# Mutations in an antibody Fv against a bacterial DUF5615 domain-containing protein

The target is a DUF5615 domain-containing protein from bacteria, and the binder is an antibody Fv with a heavy chain (HC) and a light chain (LC), each numbered sequentially.

Target sequence: MKFLLDANVRHSVGTFLESEGYDVRFLAGTAEHGLSDSDALALATRESRILITNDKDFGQLIFRQKLPHKGVILFRLSEESRASYLGRLKSIVEMYNDRLVDHFVVVTDEHVRFR

Starting design: VH: QVQLQESGPGLVKPSETLSLTCTVSGGSISNDFQSWGWIRQPPGKGLEWIGSIFYDGSTNYNPSLKSRVTISVDTSKNQFSLKMNSMTAADTAVYYCARATLSVPSESEEESSGYGDYWGQGTLVTVSS VL: QSALTQPPSVSGAPGQRVAISCTGSSADIDDDLFAHWYQQLPRTAPKLLIYGNSQRPSGVPDRFSGSQSGTSASLVITGLQPEDEADYFCQSHDLDQNAKVFGTGTKVTVL

Backbone model:
């Protein structure tokens, strides 16, 4: 699986996924740092990457504007939940594997939902 | 058999801070898939989630209460606690501590959510001048 | 943001069937309800009755059942018994706010 890390997602998410052997593209600190949400989604889609984001506005792009995607993981976590957050991310990626592709997945501190 | 027990004062003056402790026995505050929460119930009314904490100190708060709530954990004492500032008469309630368990979704499950499987007996806190 | 609305009360005679609805508003990313249910006997703490819409924990009689459709969940009690007289609360998660939300509660009276 391939991932695109939205610029405002903590870098440790991406380095964790790399340590698990996944191909990760980071937007933060690159020429693409300032992409609009629709342009970030288009980039992830073009490169067949699951987009990881904290921005719930991607839900509107996908479900109301019907923009194409290859998968999105939306984190709705408290900022204080860093350690348990990576543990849950690992469990979700290991459990669902290729099922994460083409799905919109919402992850909160105590809830996981596939759409 | 996990048991939870609330302790703290039953009477708080307006504008003061509530401080409650929940002591856990028959189990440990040590698991990534469990959260430890505070819920309150005004007399004759419904339940309101205040917030939750994980064993590593990570917290999540009800947005409507977040500005005046602090939850902390002491794993060496197997306890977690609630502080709520600026108490008013509207905060008079029974306060419960509870454990919630979050299962990891199986391959066939598309949803999982934490559920409160163990509750303390509750403690009445009255805010009175 | 979603409120969970329940009827304030329902009643039935012993042996009858009662149903309690729990209805969410469509204010979050996905408005399908995923509900847990708690029983609160008089002057006691809530007790988990149903989780994940329909799953019964060990020790809960099979006369209690749960279901979900769209923004609504339902708790059904068949073979109503005097000890079922209690308050019943649904609970779900607001995905947008990352917050737990309880329903308004339903008092079951056994006639």

Every structure and every change in binding described here is a computational model's prediction, not an experimental observation.

## HC Asn60→Lys

This mutant is predicted to bind far more weakly than the starting design, which stays the best design so far. Asn60 sits in CDR-H2 and packs against the target's Ser78 and Asp109. With Lys60, the model no longer settles on a reliable binding mode, so there are no new contacts to interpret. A positive charge near the target's Asp109 could look attractive on paper, so the old contacts don't explain the size of the loss.

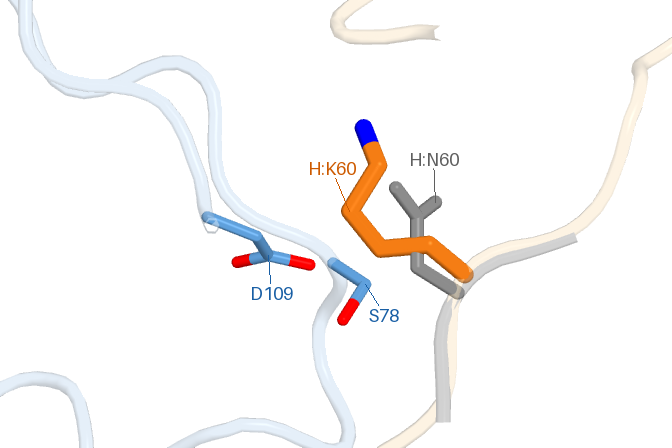
HC Asn60→Lys laid onto the earlier design's pose, with the old side chain in gray, the new one in orange and the target's Ser78 and Asp109 in blue. Only one of the repeated predictions is pictured each time, with dashes for its possible hydrogen bonds; the description keeps to bonds found in a majority of the models.

## HC Ser35→Phe + HC Ser112→Asp

Predicted affinity decreases sharply for this double mutant, and the best design so far is unchanged. In CDR-H1, Ser35 hydrogen-bonds to the target's Glu110. In CDR-H3, Ser112 pairs backbone to backbone with the target's Val112. The model finds no dependable placement for the mutant. Phe35 cannot replace a side-chain hydrogen bond, which may contribute, but the two mutations aren't separated.

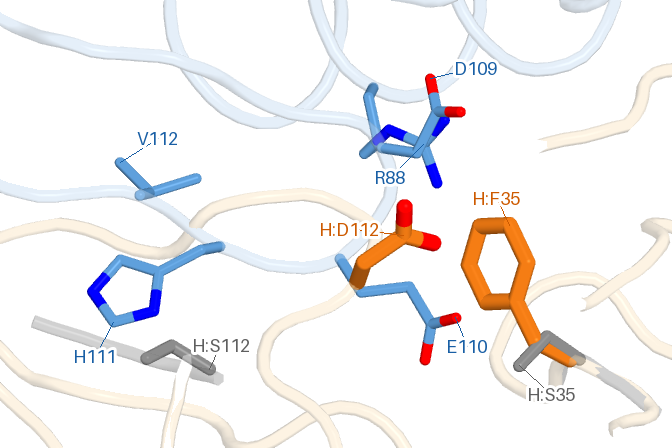
HC Ser112→Asp and HC Ser35→Phe laid onto the earlier design's pose, with the target's Arg88, Asp109, Glu110, His111 and Val112.

## LC Asp30→Gly + LC Asp96→Phe

This mutant is predicted to bind about as tightly as the best design so far, which is kept. Asp30, in CDR-L1, makes a salt bridge with the target's Arg115 and a backbone hydrogen bond to Arg113. Gly30 keeps only the backbone bond. In CDR-L3, Phe96 preserves Asp96's backbone hydrogen bond to the target's Arg76 and adds packing on Lys56. Nearby, LC Ile29 gains contacts with the target's Phe63, Phe104 and Val106. A plausible reading is that the lost charge pair and the new packing roughly cancel.

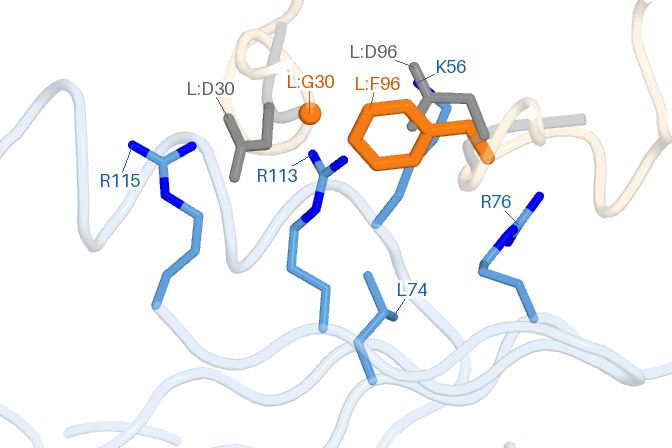
LC Asp30→Gly and LC Asp96→Phe, with the target's Lys56, Leu74, Arg76, Arg113 and Arg115.

## HC Gly114→Phe

This mutant is predicted to bind more tightly, and it becomes the best design so far. Gly114, in CDR-H3, contributes only a backbone-to-backbone hydrogen bond with the target's Glu110. Phe114 keeps that bond and lays its side chain against the same residue. The pose also shifts: HC Asp32 gains a salt bridge with the target's Arg88, and HC Phe33 reaches Glu94, while HC Leu102 leaves Glu110 and HC Glu107 loses its backbone bond to Arg99. The likely benefit is the added contact surface of a large side chain where there was none.

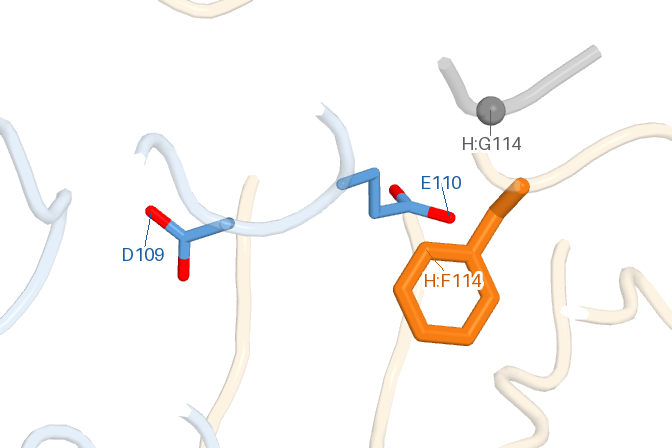
HC Gly114→Phe, with the target's Asp109 and Glu110.

## HC Tyr61→Trp + HC Ala100→Val

The prediction is much weaker binding, so the Phe114 design remains the best design so far. Tyr61, in CDR-H2, has no lasting contact with the target, and Ala100, in CDR-H3, only grazes the target's Glu110. Even so, the model loses its confident binding mode. Both new side chains are bulkier, but the contacts don't explain the result or show which mutation matters.

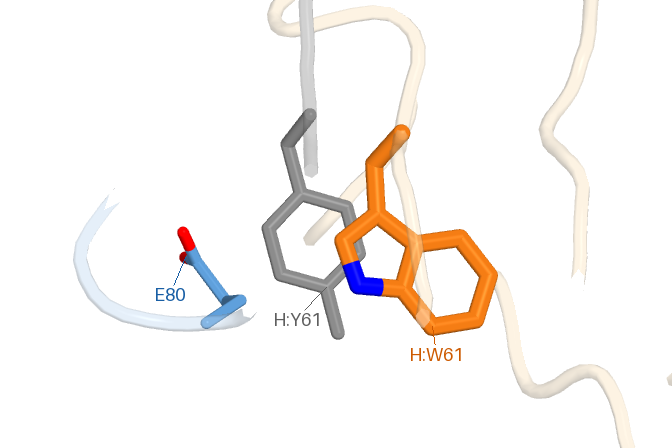
HC Tyr61→Trp, with the target's Glu80.

## HC Glu111→Asp + LC Asp30→Glu

This mutant is predicted to bind far more tightly, and it is the new best design so far. In CDR-H3, Glu111 hydrogen-bonds to the target's His111 and makes a salt bridge with Arg113. Asp111 keeps the bond to His111, packs on His111, Val112 and Arg113, and adds a side-chain hydrogen bond to the backbone of Phe114. In CDR-L1, Glu30 gives up Asp30's backbone bond to the target's Arg113 but forms a salt bridge with Arg115. HC Asn60 also picks up a hydrogen bond to the target's Glu110. Acidic side chains suit this basic stretch of the target, though the gain can't be divided between the two mutations.

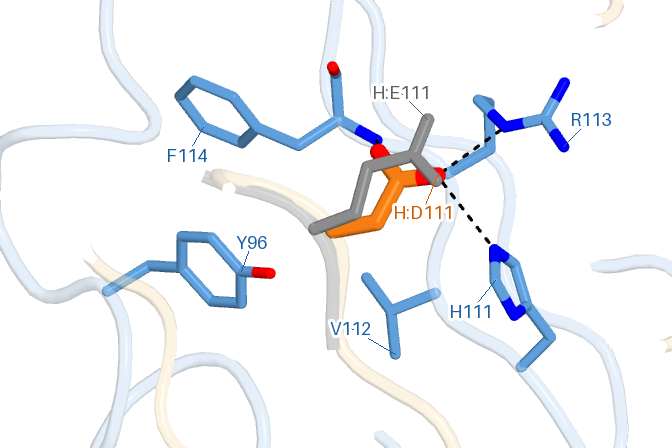
HC Glu111→Asp, with the target's Tyr96, His111, Val112, Arg113 and Phe114.

## HC Ser112→Lys + HC Phe114→Asp

Predicted affinity drops steeply, and the best design so far stands. Both residues are in CDR-H3. Ser112 hydrogen-bonds to the target's Tyr96 and, through its backbone, to His111 and Val112; Phe114 packs on Glu110 and pairs with its backbone. The mutant has no reliable modelled pose. Asp114 would place a negative charge beside the target's Glu110, a likely source of repulsion, but the share due to Lys112 is unknown.

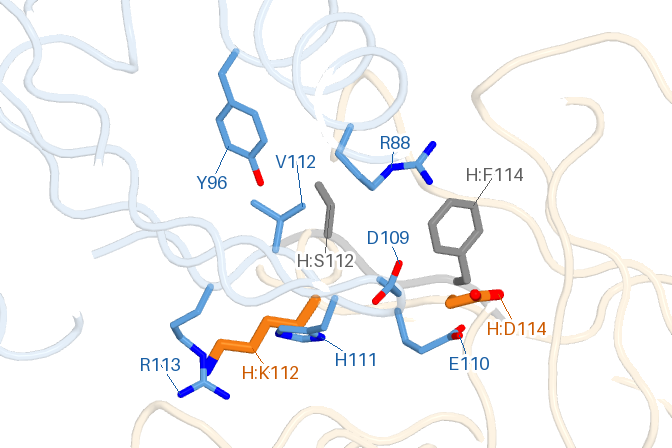
HC Ser112→Lys and HC Phe114→Asp laid onto the earlier design's pose, with the target's Arg88, Tyr96, Asp109, Glu110, His111, Val112 and Arg113.

## HC Asp56→Tyr + HC Asn60→Tyr

This mutant is predicted to bind more tightly and becomes the best design so far. Both positions are in CDR-H2. Asp56 packs on the target's Ala83; Tyr56 covers Ala83 and Gly87. Asn60 packs on the target's Asp109 and hydrogen-bonds to Glu110; Tyr60 keeps both contacts and also packs on Glu110. Elsewhere, HC Asp32 moves to a salt bridge with the target's Lys90, while HC Ser52 loses its bond to Glu110. Tyr probably helps by combining a broad aromatic ring with a polar hydroxyl, although the two mutations are untested apart.

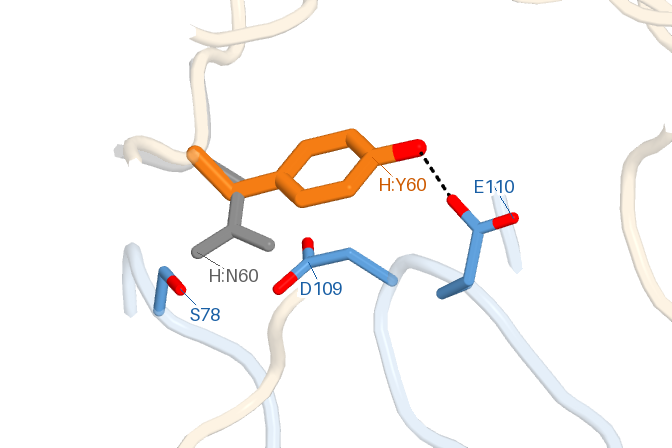
HC Asn60→Tyr, with the target's Ser78, Asp109 and Glu110.

## HC Phe54→Leu + HC Tyr60→Phe

This mutant is predicted to bind more weakly, so the design with Tyr56 and Tyr60 is still the best so far. In CDR-H2, Phe54 packs on the target's Arg88 and Asp109, whereas Leu54 holds no steady contact. Phe60 still packs on the target's Asp109 and Glu110 but loses the hydrogen bond to Glu110. The missing hydroxyl accounts for that lost bond; how much each mutation costs is unresolved.

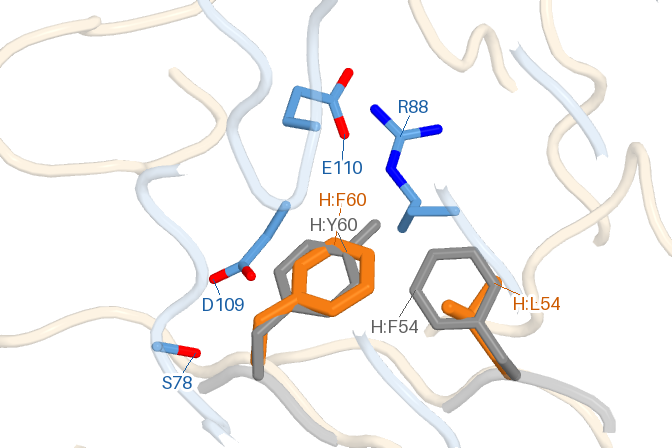
HC Tyr60→Phe and HC Phe54→Leu, with the target's Ser78, Arg88, Asp109 and Glu110.

## HC Phe54→Arg + HC Glu110→Gln

Much weaker binding is predicted here, and the best design so far doesn't change. Phe54, in CDR-H2, packs on the target's Arg88 and Asp109. HC Glu110, in CDR-H3, makes a backbone hydrogen bond to the target's Tyr96 and packs on Phe114. The mutant yields no trustworthy pose. Arg54 would bring a positive charge close to the target's Arg88, which may be unfavorable, but Gln110 could also contribute.

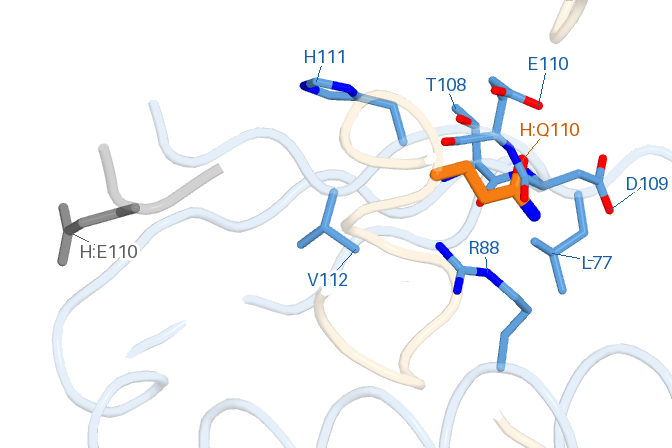
HC Glu110→Gln laid onto the earlier design's pose, with the target's Leu77, Arg88, Thr108, Asp109, Glu110, His111 and Val112.

## HC Thr59→Tyr + HC Tyr60→Met

Predicted affinity decreases, and the best design so far is retained. In CDR-H2, Thr59 hydrogen-bonds to the target's Glu79 through both backbone and side chain. Tyr59 keeps a side-chain bond and packs on Glu79, but the backbone bond disappears. Met60 still packs on the target's Asp109 and Glu110, without Tyr60's hydrogen bond to Glu110. Met has no hydroxyl to offer, a plausible part of the loss, though Tyr59 may share it.

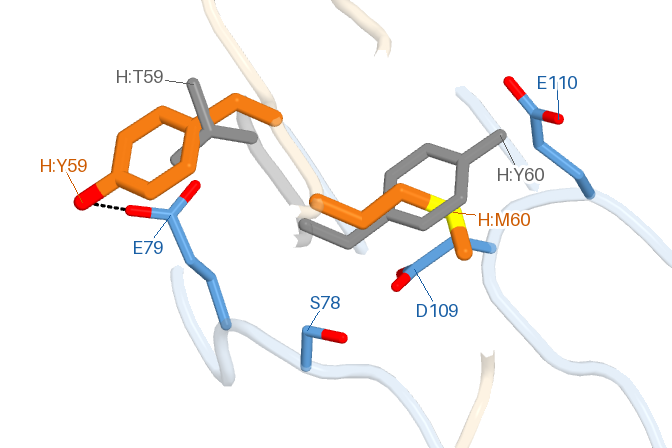
HC Tyr60→Met and HC Thr59→Tyr, with the target's Ser78, Glu79, Asp109 and Glu110.

## HC Phe33→Tyr + HC Leu102→Gly

This mutant is predicted to bind far more weakly, leaving the best design so far in place. Phe33, in CDR-H1, packs on the target's Ser91, Glu94 and Met95. Tyr33 keeps Ser91 and Met95 and exchanges packing on Glu94 for a hydrogen bond. In CDR-H3, Leu102 packs on the target's Met95, and Gly102 makes no steady contact. Removing a hydrophobic side chain beside Met95 is a reasonable suspect, but Tyr33 isn't cleared.

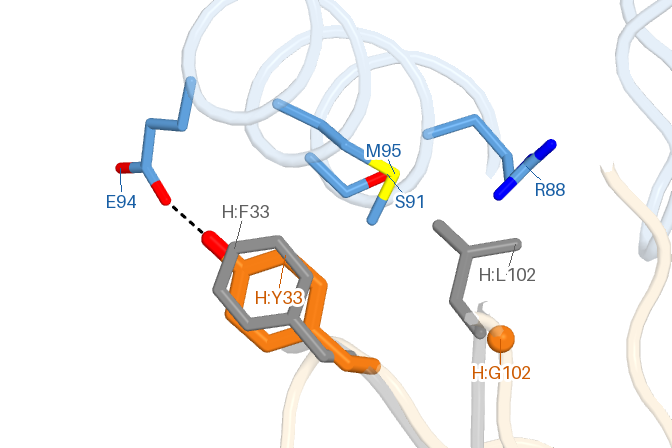
HC Phe33→Tyr and HC Leu102→Gly, with the target's Arg88, Ser91, Glu94 and Met95.

## HC Phe33→Tyr + HC Ser112→Arg

Predicted binding is again far weaker, with no change to the best design so far. Tyr33 makes the same exchange at the target's Glu94. In CDR-H3, Arg112 packs on the target's Met95 and Tyr96 and keeps its backbone bonds to His111 and Val112, but its positive charge lies close to Arg99. HC Pro105 loses its contacts with the target's Tyr96 and Arg99. Like-charge repulsion may explain part of the drop; Tyr33's contribution remains open.

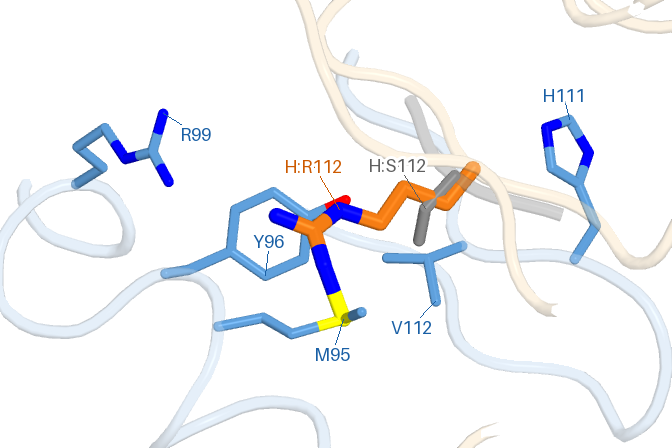
HC Ser112→Arg, with the target's Met95, Tyr96, Arg99, His111 and Val112.

## HC Asp111→Leu + HC Ser113→Gly

This mutant is predicted to bind far more weakly, and the best design so far holds. In CDR-H3, Asp111 hydrogen-bonds to the target's His111 and to the backbone of Phe114, and forms a salt bridge with Arg113. Leu111 only packs on His111 and Arg113. Ser113 hydrogen-bonds to His111 and to the backbone of the target's Glu110; Gly113 hardly touches either residue. Both mutations remove polar side chains that were making bonds, which fits the large loss without dividing it.

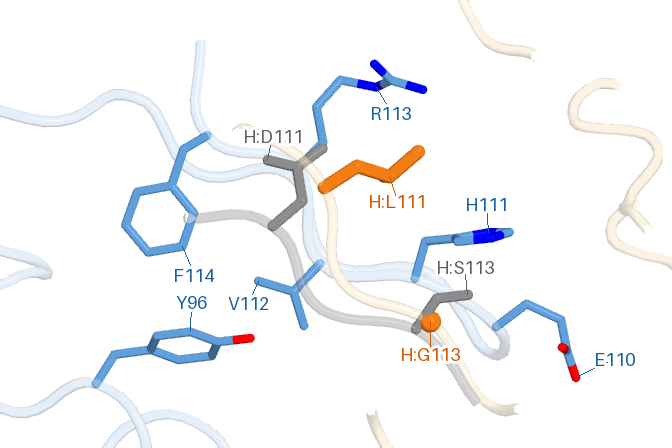
HC Asp111→Leu and HC Ser113→Gly, with the target's Tyr96, Glu110, His111, Val112, Arg113 and Phe114.

## HC Asp32→Tyr + LC Leu95→Met

Predicted affinity is essentially unchanged, so the best design so far is kept. In CDR-H1, Asp32 makes a salt bridge with the target's Lys90 but sits near the like-charged Glu94. Tyr32 replaces the salt bridge with a hydrogen bond to Lys90 and also packs on Gly87. In CDR-L3, Leu95 packs on the target's Thr108, while Met95 spreads over Val106, Thr108, His111 and Arg113. The extra packing may simply offset the lost charge pair.

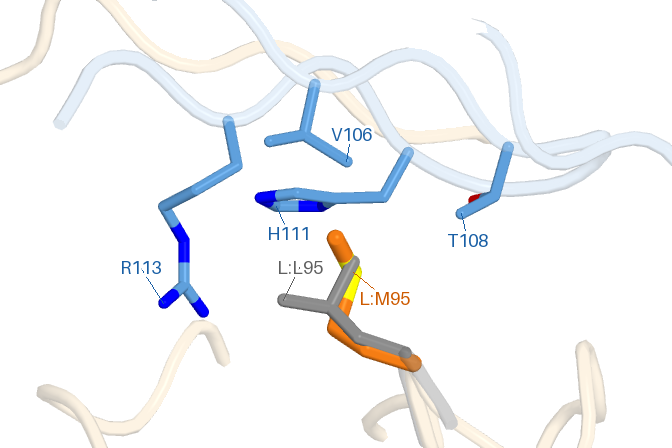
LC Leu95→Met, with the target's Val106, Thr108, His111 and Arg113.

## The overall best design

The best design overall carries HC Asp56→Tyr, HC Asn60→Tyr, HC Glu111→Asp, HC Gly114→Phe and LC Asp30→Glu. It is predicted to bind far more tightly than the starting design.

Final design: VH: QVQLQESGPGLVKPSETLSLTCTVSGGSISNDFQSWGWIRQPPGKGLEWIGSIFYYGSTYYNPSLKSRVTISVDTSKNQFSLKMNSMTAADTAVYYCARATLSVPSESEEDSSFYGDYWGQGTLVTVSS VL: QSALTQPPSVSGAPGQRVAISCTGSSADIEDDLFAHWYQQLPRTAPKLLIYGNSQRPSGVPDRFSGSQSGTSASLVITGLQPEDEADYFCQSHDLDQNAKVFGTGTKVTVL

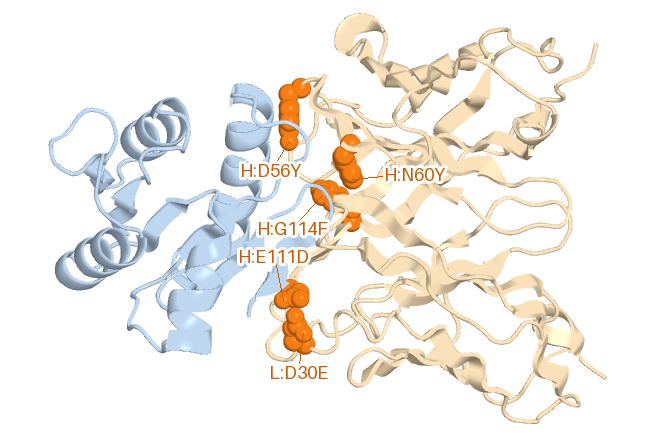
The whole final complex, with the target in pale blue, the binder in pale orange and the side chains that differ from the start as orange spheres.

## What this target wants from a binder

The predictions favor a CDR-H3 that runs along the target's 110–114 stretch with small or acidic polar residues. HC Asp111 suits His111 and Arg113, while Leu there, tested alongside Gly113, is predicted to be much worse. HC Ser112 is best left alone: Asp, Lys and Arg all accompany large predicted losses, though always with a second mutation. At HC 114, Phe is the one clearly isolated gain, and Asp beside the target's Glu110 looks risky.

In CDR-H2, position 60 favors Tyr, which packs on the target's Asp109 and Glu110 and hydrogen-bonds to Glu110. Lys alone is predicted to be very poor there, and Phe and Met fall short in paired mutants. HC Phe54 appears worth keeping over Leu or Arg, and Tyr56 belongs to a favorable pair.

Against the target's helix around Ser91 to Met95, the predictions favor keeping HC Phe33 and Leu102 together, since neither has been tested alone. HC Asp32 and LC Leu95 look more tolerant. At LC 30, an acid can reach the target's Arg115, but Gly, paired with Phe96, costs nothing overall, so that salt bridge may not be essential.

The main things to avoid are positive charge near the target's Arg88 and Arg99, negative charge beside its Glu110, and the loss of side chains that already bond or pack well. Contacts are not a complete guide, though: changing HC Tyr61 and Ala100, which hardly meet the target, is also predicted to be very costly.